# Nanobody substitutions at the surface of a copper amine oxidase N-terminal domain-containing protein

The target was a copper amine oxidase N-terminal domain-containing protein from Bacillales.

Target sequence: MKKKYWVGIIVAMFLLGNATGAWAGSAWKEVKALFNPSLKVELNGQEIDGVKALQYNGSLYLPAKSVSDYFGLNSKLVFDNKANKLIIGGPMYVHLYDKDTANFFQIVINGNWRPSVMTDNRNLYSNYYMGVDFRLESEKGLSLDEYVKQALKNAFEYVKVNKQTNTKVAGAEAQVIDYETSDTVGKLVFIQKDSSFATLLFFVDRTRYQDKDLKEYDKIISSFNIK

Starting nanobody, numbered sequentially along the chain: QVQLQESGGGLEQAGDSLRLSCAASGLTGSIRYSGWFRQAPGKEREFVAYINDEGGRTYYTNSVKGRFTISRDNAKNTVYLQMNSLKPEDTAVYYCARSTNRGLGFLPESYQYWGQGTQVTVSS

Backbone model:
């Protein structure tokens, strides 16, 4: 068997298999990748069986289902062919209740963020580089402008305010502040309903900051709901 | 259980230097921030300095900038505050704090672990 004869057979079989498979009718493109049948995958000290990885263009690629199963997201792995979208997991609903006003406040956040604070008046959720600190306070006799001025003077004295906008969120008076620090970029959103003041402190690590992260915050702000 | 232990406080003259240390034990997660806060008699607790443990970025309140330096030794699980050119207004109880959460490093609410405090007194 000659070397060039082997090369001819491999190329022909690859092209025929890919041209006749279930690849047609989408934006999928053929690539060549390397497979290592002896590769072991270990996550947090546990070997994950049956995971087949590919190497392509200097990167390793894992099956989405295997990663999703390990993180307990297996019921939420959906390929939406119409939207050309892979969906892994689902959003998370986070709420706070003001006992003094009976106002119920809710946001919808990224479902792969994890809580580090959950109290009656505070929910802090994040991943490894970005998140939201969702807080609730009751203050009688303050306007939103007075509340925000006090917050910026006291608690948020050390942020650099890049933009401050009056707006409405869920029909309530709100102020949106674009801010930064030496290591953080983010938004502060103050929302008043009656004597309830809801605060969304959005933060992202400056060294990992991307424009898509601000779009994620805008999506969360748009999800704000008052009942 | 996580414990933070401050040391190095004392009585100093204006213009002197002092180094505070904060050793941690029982930490099992990644540290996000290490910080120093202080509380003068009759005043609220205030931010002094923090270090972001990713990349070592630091931030200081304006009244100590250029005089104080925060640093860390990860092998010893210890954070330091070098205080130079001390002033009477630096007199306070100094608290160290550590966070495993993301947030803002100057906010006390970002920190889950606190030391008991060490007294620094600066006479004129």

All structures and binding effects described here were predicted by computation, and none was measured.

## CDR2 and target D183

The N52R mutant was predicted to bind worse than the starting nanobody. In CDR2, N52 had hydrogen-bonded to target D183, whereas the arginine formed salt bridges with target D183 and D205. Although the charges were complementary, binder Y50 lost its hydrogen bond to target S182 and binder L104 left target F156, which may have outweighed the gain.

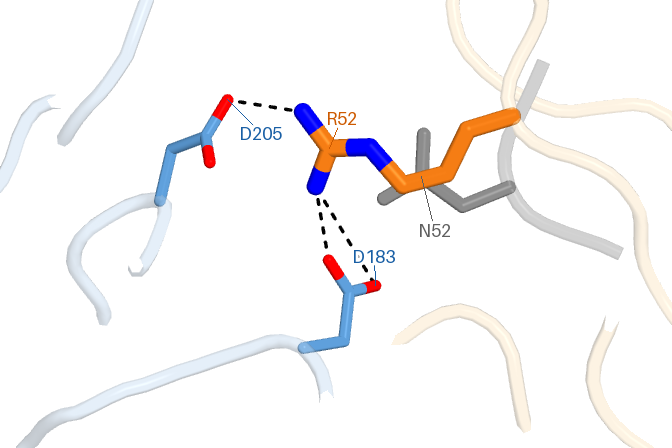
N52R beside target D183 and D205, with the old side chain in gray, the new one in orange and target residues in blue. These views use one predicted model apiece and draw its polar contacts as dashes; some don't hold up in repeat predictions, and the text doesn't count them.

R57H, also in CDR2, left predicted binding about the same. The arginine had only grazed the target, while histidine hydrogen-bonded to target S182 and lay against D183. These added contacts brought no evident benefit, and the starting design remained the current lead.

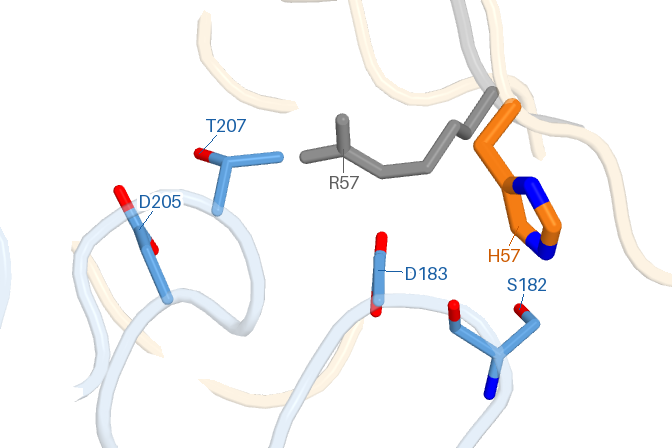
R57H with target S182, D183, D205 and T207.

## CDR3 and its flanking loops

T58K/Y59I/L104Y was expected to be a far weaker binder. It could not be placed reliably on the target, so its contacts were unknown. In the current lead, CDR2 residue T58 was peripheral, Y59 rested on target Y158, and CDR3 residue L104 nestled among target F156, Y179, T184 and L201. Tyrosine may have been too bulky or polar for that largely hydrophobic site.

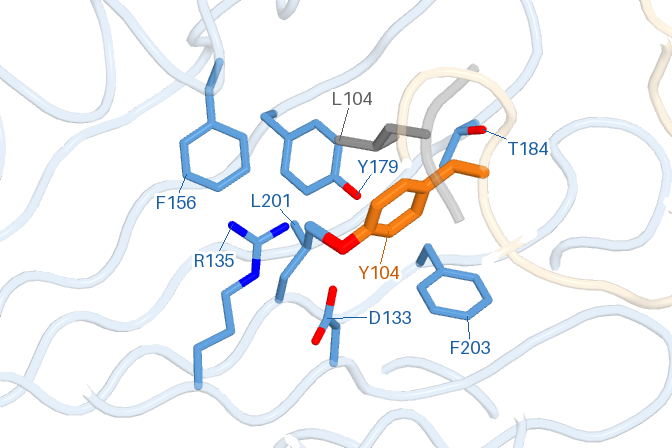
L104Y among target F156, Y179, T184, L201 and F203.

T58G/Y59F/L104E was also predicted to bind far worse, again without a dependable model of the complex. Burying a carboxylate in place of leucine would be costly. Both mutants were consistent with a need for a compact nonpolar residue at binder position 104, but neither isolated it.

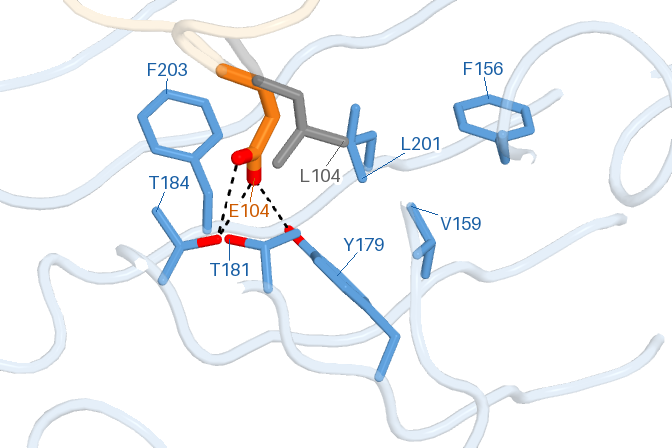
L104E among target F156, V159, Y179, T184 and L201.

For Y33E/E109D/S110D, predicted binding was far worse. Binder Y33 in CDR1 had been at the edge of target D183 and T184, while E109 in CDR3 had hydrogen-bonded through its backbone to target R122 and lain against R135, with S110 making little contact. No trustworthy arrangement emerged, although added negative charge near target D183 and D133 was a plausible liability.

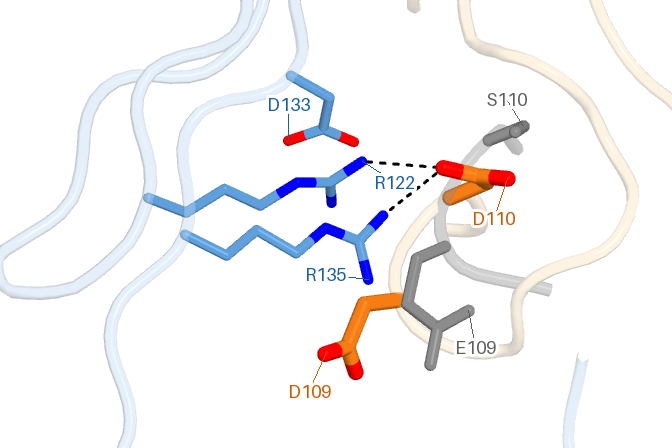
E109D and S110D near target R122, D133 and R135.

G29S/N101V/G103L was predicted to bind better and became the current lead. In CDR3, valine gave up the hydrogen bond from N101 to target S116, but kept contact with target L124 and reached F203. Leucine replaced a glycine that had hardly met the target, and covered target L124, D133, L201 and F203. Position 29 in CDR1 made no lasting contact either way. Burial of the hydrophobic strand surface was the likeliest benefit, though the substitutions were not tested separately.

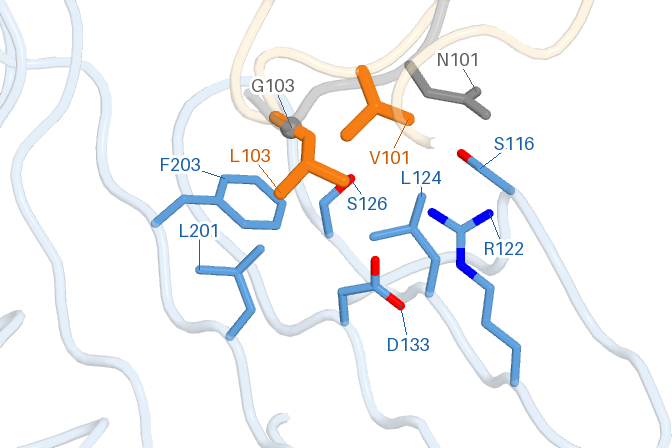
G103L and N101V over target S116, L124, D133, L201 and F203.

R32K/Y50N/T100I was expected to be a much weaker binder than this new lead. Position 32 in CDR1 still only brushed target Y128, N50 in CDR2 lost the tyrosine's faint contact with target D183, and I100 in CDR3 settled against target S116. Binder L103 and L104 also lost contact with target D133 and T184, respectively, suggesting that CDR3 had shifted.

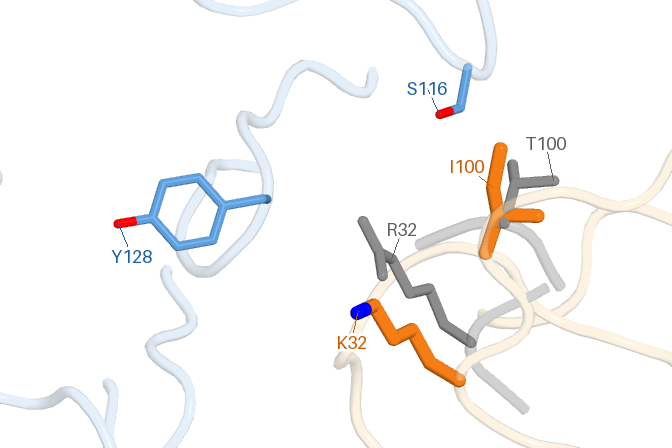
T100I and R32K with target S116 and Y128.

## The charged patch at target D183, D205 and R208

N52Y was predicted to bind worse. Tyrosine hydrogen-bonded to target D183, which N52 now scarcely reached. However, salt bridges from binder E54 to target R208 and from binder R57 to target D183 disappeared, so the ring may have disturbed its neighbors without supplying a compensating charge.

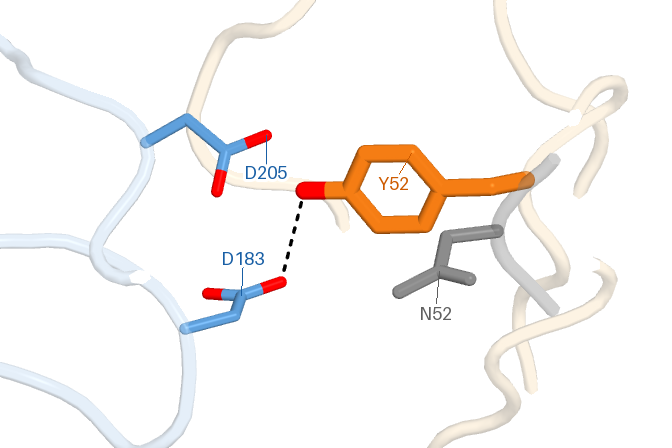
N52Y beside target D183 and D205.

The E54V/F106W/Q112Y mutant was expected to be a far weaker binder. Its position on the target was too uncertain to interpret. Valine removed the CDR2 charge that had paired with target R208, and tryptophan enlarged a CDR3 ring seated on target Y158 and V159, while binder Q112 had been marginal. The responsible substitution could not be identified.

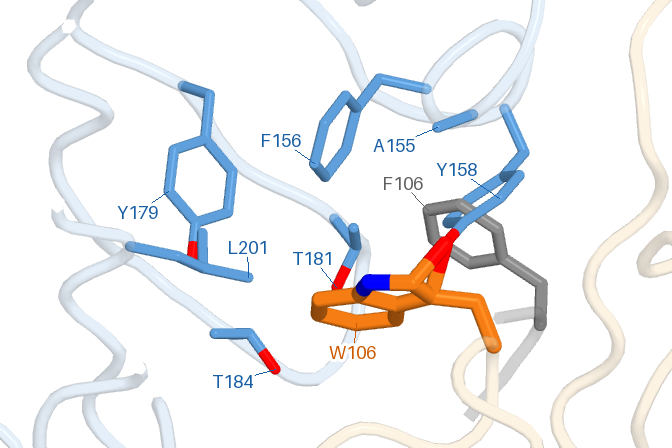
F106W near target A155, F156, Y158, Y179 and T181.

N52R, now made in the G29S/N101V/G103L background, was predicted to bind better and was carried forward. Arginine again bridged target D183 and D205, despite the nearby positive charge of target R208, while binder R57 lost its own bridge to D183. Binder Y50 had already lost its bond to target S182, and N52 had largely withdrawn from D183. The same substitution therefore probably had less to disrupt than before.

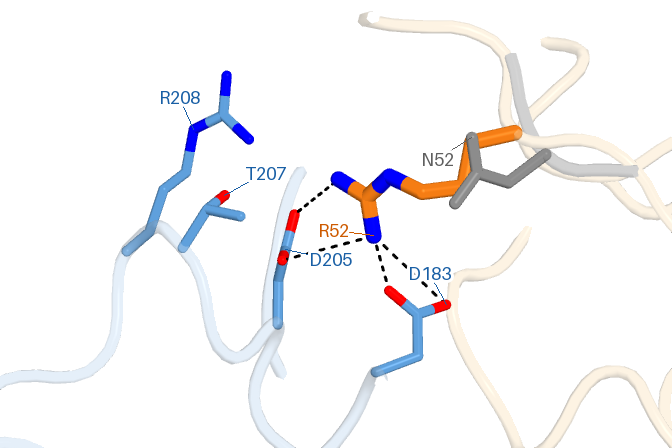
N52R with target D183, D205, T207 and R208.

Predicted binding was far worse for Y50M/Y59S/R102Q. Binder Y50 and Y59 had both hydrogen-bonded to target D183, and neither replacement did so. In CDR3, glutamine could hydrogen-bond to target D205, but lacked the arginine's salt bridge to it and its bond to the backbone of target Y128. Together, the substitutions seemed to strip the acidic patch of important partners.

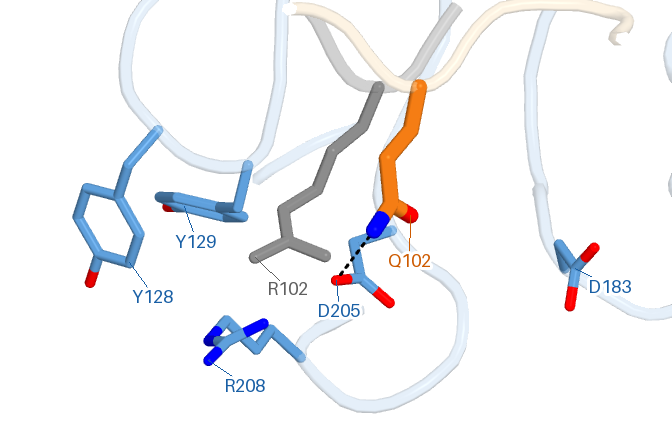
R102Q near target Y128, D183, D205 and R208.

## The target's strand surface and its rim

R32Y/L103S/E109Y was expected to be a much weaker binder. Binder Y32 stayed at the fringe of target Y128, and Y109 kept the backbone bond to target R122 while spreading onto D133. Serine at binder position 103 retained target F203 but abandoned L124, D133 and L201, probably being too small and polar to cover them.

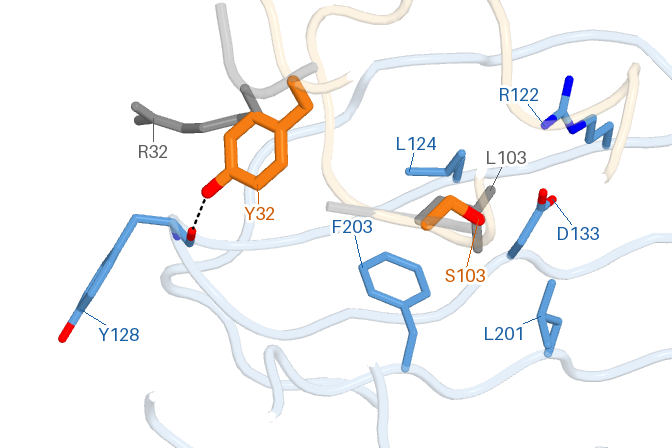
L103S and R32Y with target L124, Y128, D133, L201 and F203.

R32N/L103F/S110H was likewise predicted to bind far worse. Binder N32 had no stable partner, and F103, although large and hydrophobic, touched only target F203. Binder H110 hydrogen-bonded to target D133 and contacted L201, both formerly covered by the leucine. Shape thus appeared to matter at position 103, although the histidine may also have competed for space.

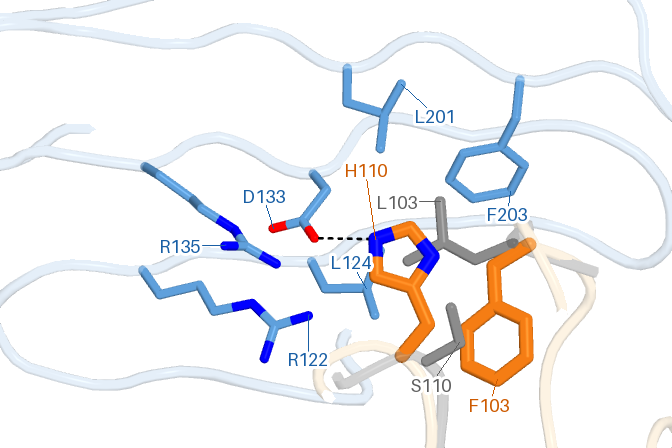
L103F and S110H over target L124, D133, L201 and F203.

R52P/E54D/F106Y gave a far weaker predicted binder. Proline removed the salt bridges to target D183 and D205, binder D54 no longer reached target R208, and binder Y50 and Y59 lost their bonds to D183. Binder Y106 kept target Y158 and V159 and added A155, so the damage appeared to lie mainly in CDR2.

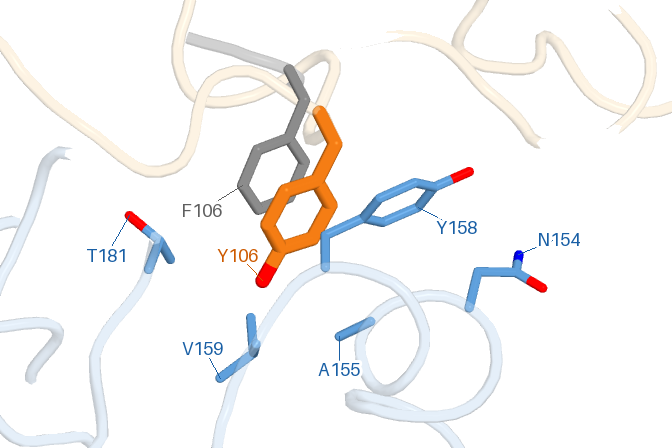
F106Y beside target A155, Y158, V159 and T181.

E54D/G55D/E109D was predicted to bind better and became the current lead. With binder R52 retained, D54 kept the salt bridge to target R208, still close to the like-charged D205, while D55 had no persistent contact. Binder D109 preserved the backbone bond to target R122 and gained a salt bridge with R135, plausibly because the shorter side chain placed its charge better. E54D and E109D had each appeared in much weaker mutants, so their value evidently could not be judged apart from their companions.

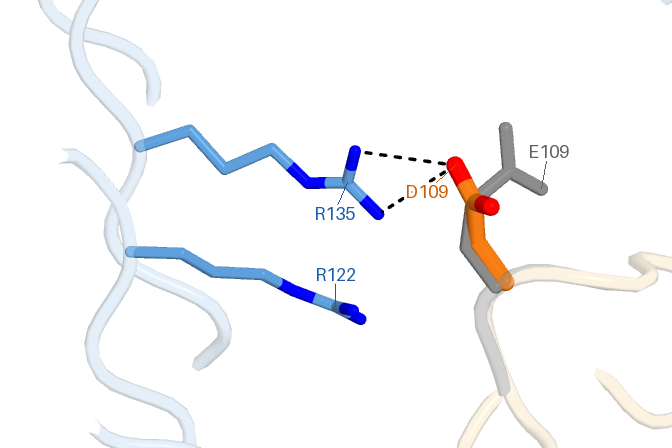
E109D with target R122 and R135.

R32L/Y33L/S110Y was predicted to bind about as well as the current lead and was not retained. The CDR1 leucines loosened contact with target Y128 and removed a hydrogen bond to target D183. Binder Y110, replacing a serine with no regular partner, hydrogen-bonded to target D133 and lay across L124 and F203. Gains and losses may have balanced.

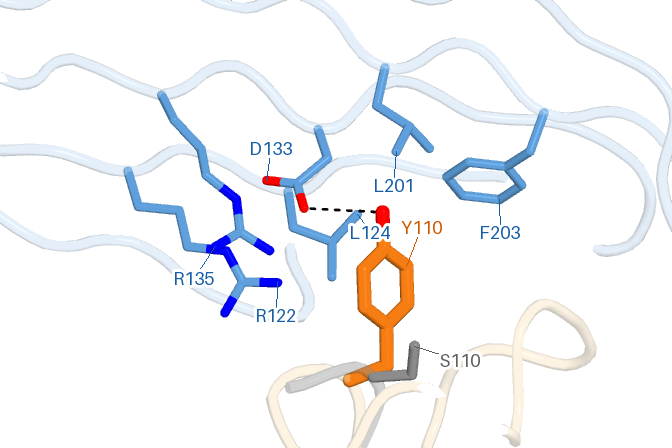
S110Y in the triple mutant, with target L124, D133, L201 and F203.

S110Y alone was expected to be a far weaker binder. Tyrosine again bonded to target D133 but now lay against L201. Binder L103 lost contact with D133, and binder R52 and Y59 lost their polar links to target D183. The ring may have crowded the leucine here; the contacts did not explain how the CDR1 substitutions had offset its cost.

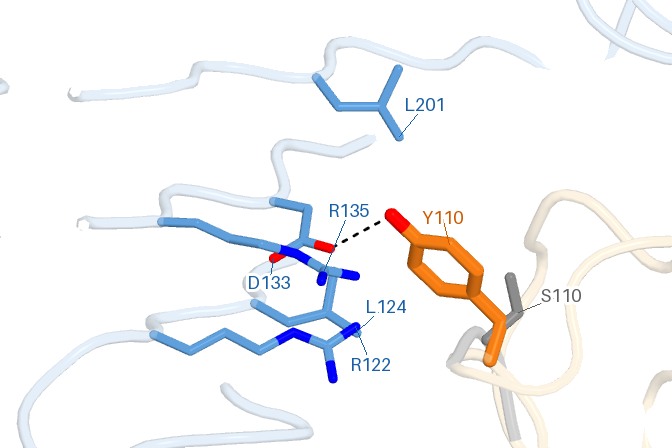
S110Y alone, with target R122, D133, R135 and L201.

## The assembled interface

The best design overall was G29S/N52R/E54D/G55D/N101V/G103L/E109D. It was predicted to bind far better than the starting nanobody, with a confidently modelled interface.

Final sequence: QVQLQESGGGLEQAGDSLRLSCAASGLTSSIRYSGWFRQAPGKEREFVAYIRDDDGRTYYTNSVKGRFTISRDNAKNTVYLQMNSLKPEDTAVYYCARSTVRLLGFLPDSYQYWGQGTQVTVSS

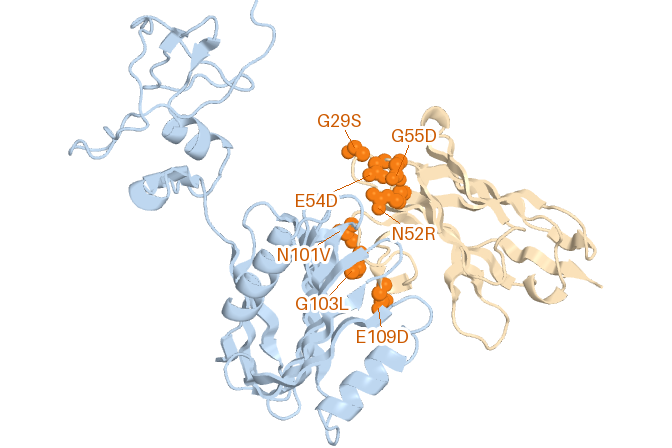
The final complex, with the target in pale blue, the binder in pale orange and the side chains that differ from the start as orange spheres.

The predictions favored an aliphatic CDR3 core: binder V101 on target L124, L103 across target L124, L201 and F203, and L104 against target Y179, T184 and L201. Beside it, binder F106 and framework F47 supplied aromatic contacts to target Y158.

Around this core, the models favored complementary polar groups. Binder R52 paired with target D183 and D205 once the aliphatic core was in place, R102 paired with D205, and tyrosines at binder positions 33, 50 and 59 hydrogen-bonded to D183. Acidic residues at binder positions 54 and 109 met target R208 and R135.

The predictions disfavored mutants that replaced either core leucine with a polar or aromatic residue or removed the partners of the acidic patch, although this evidence came from combined substitutions. A small residue was the safer choice at binder position 110. New contacts were worth seeking only where the existing network survived them.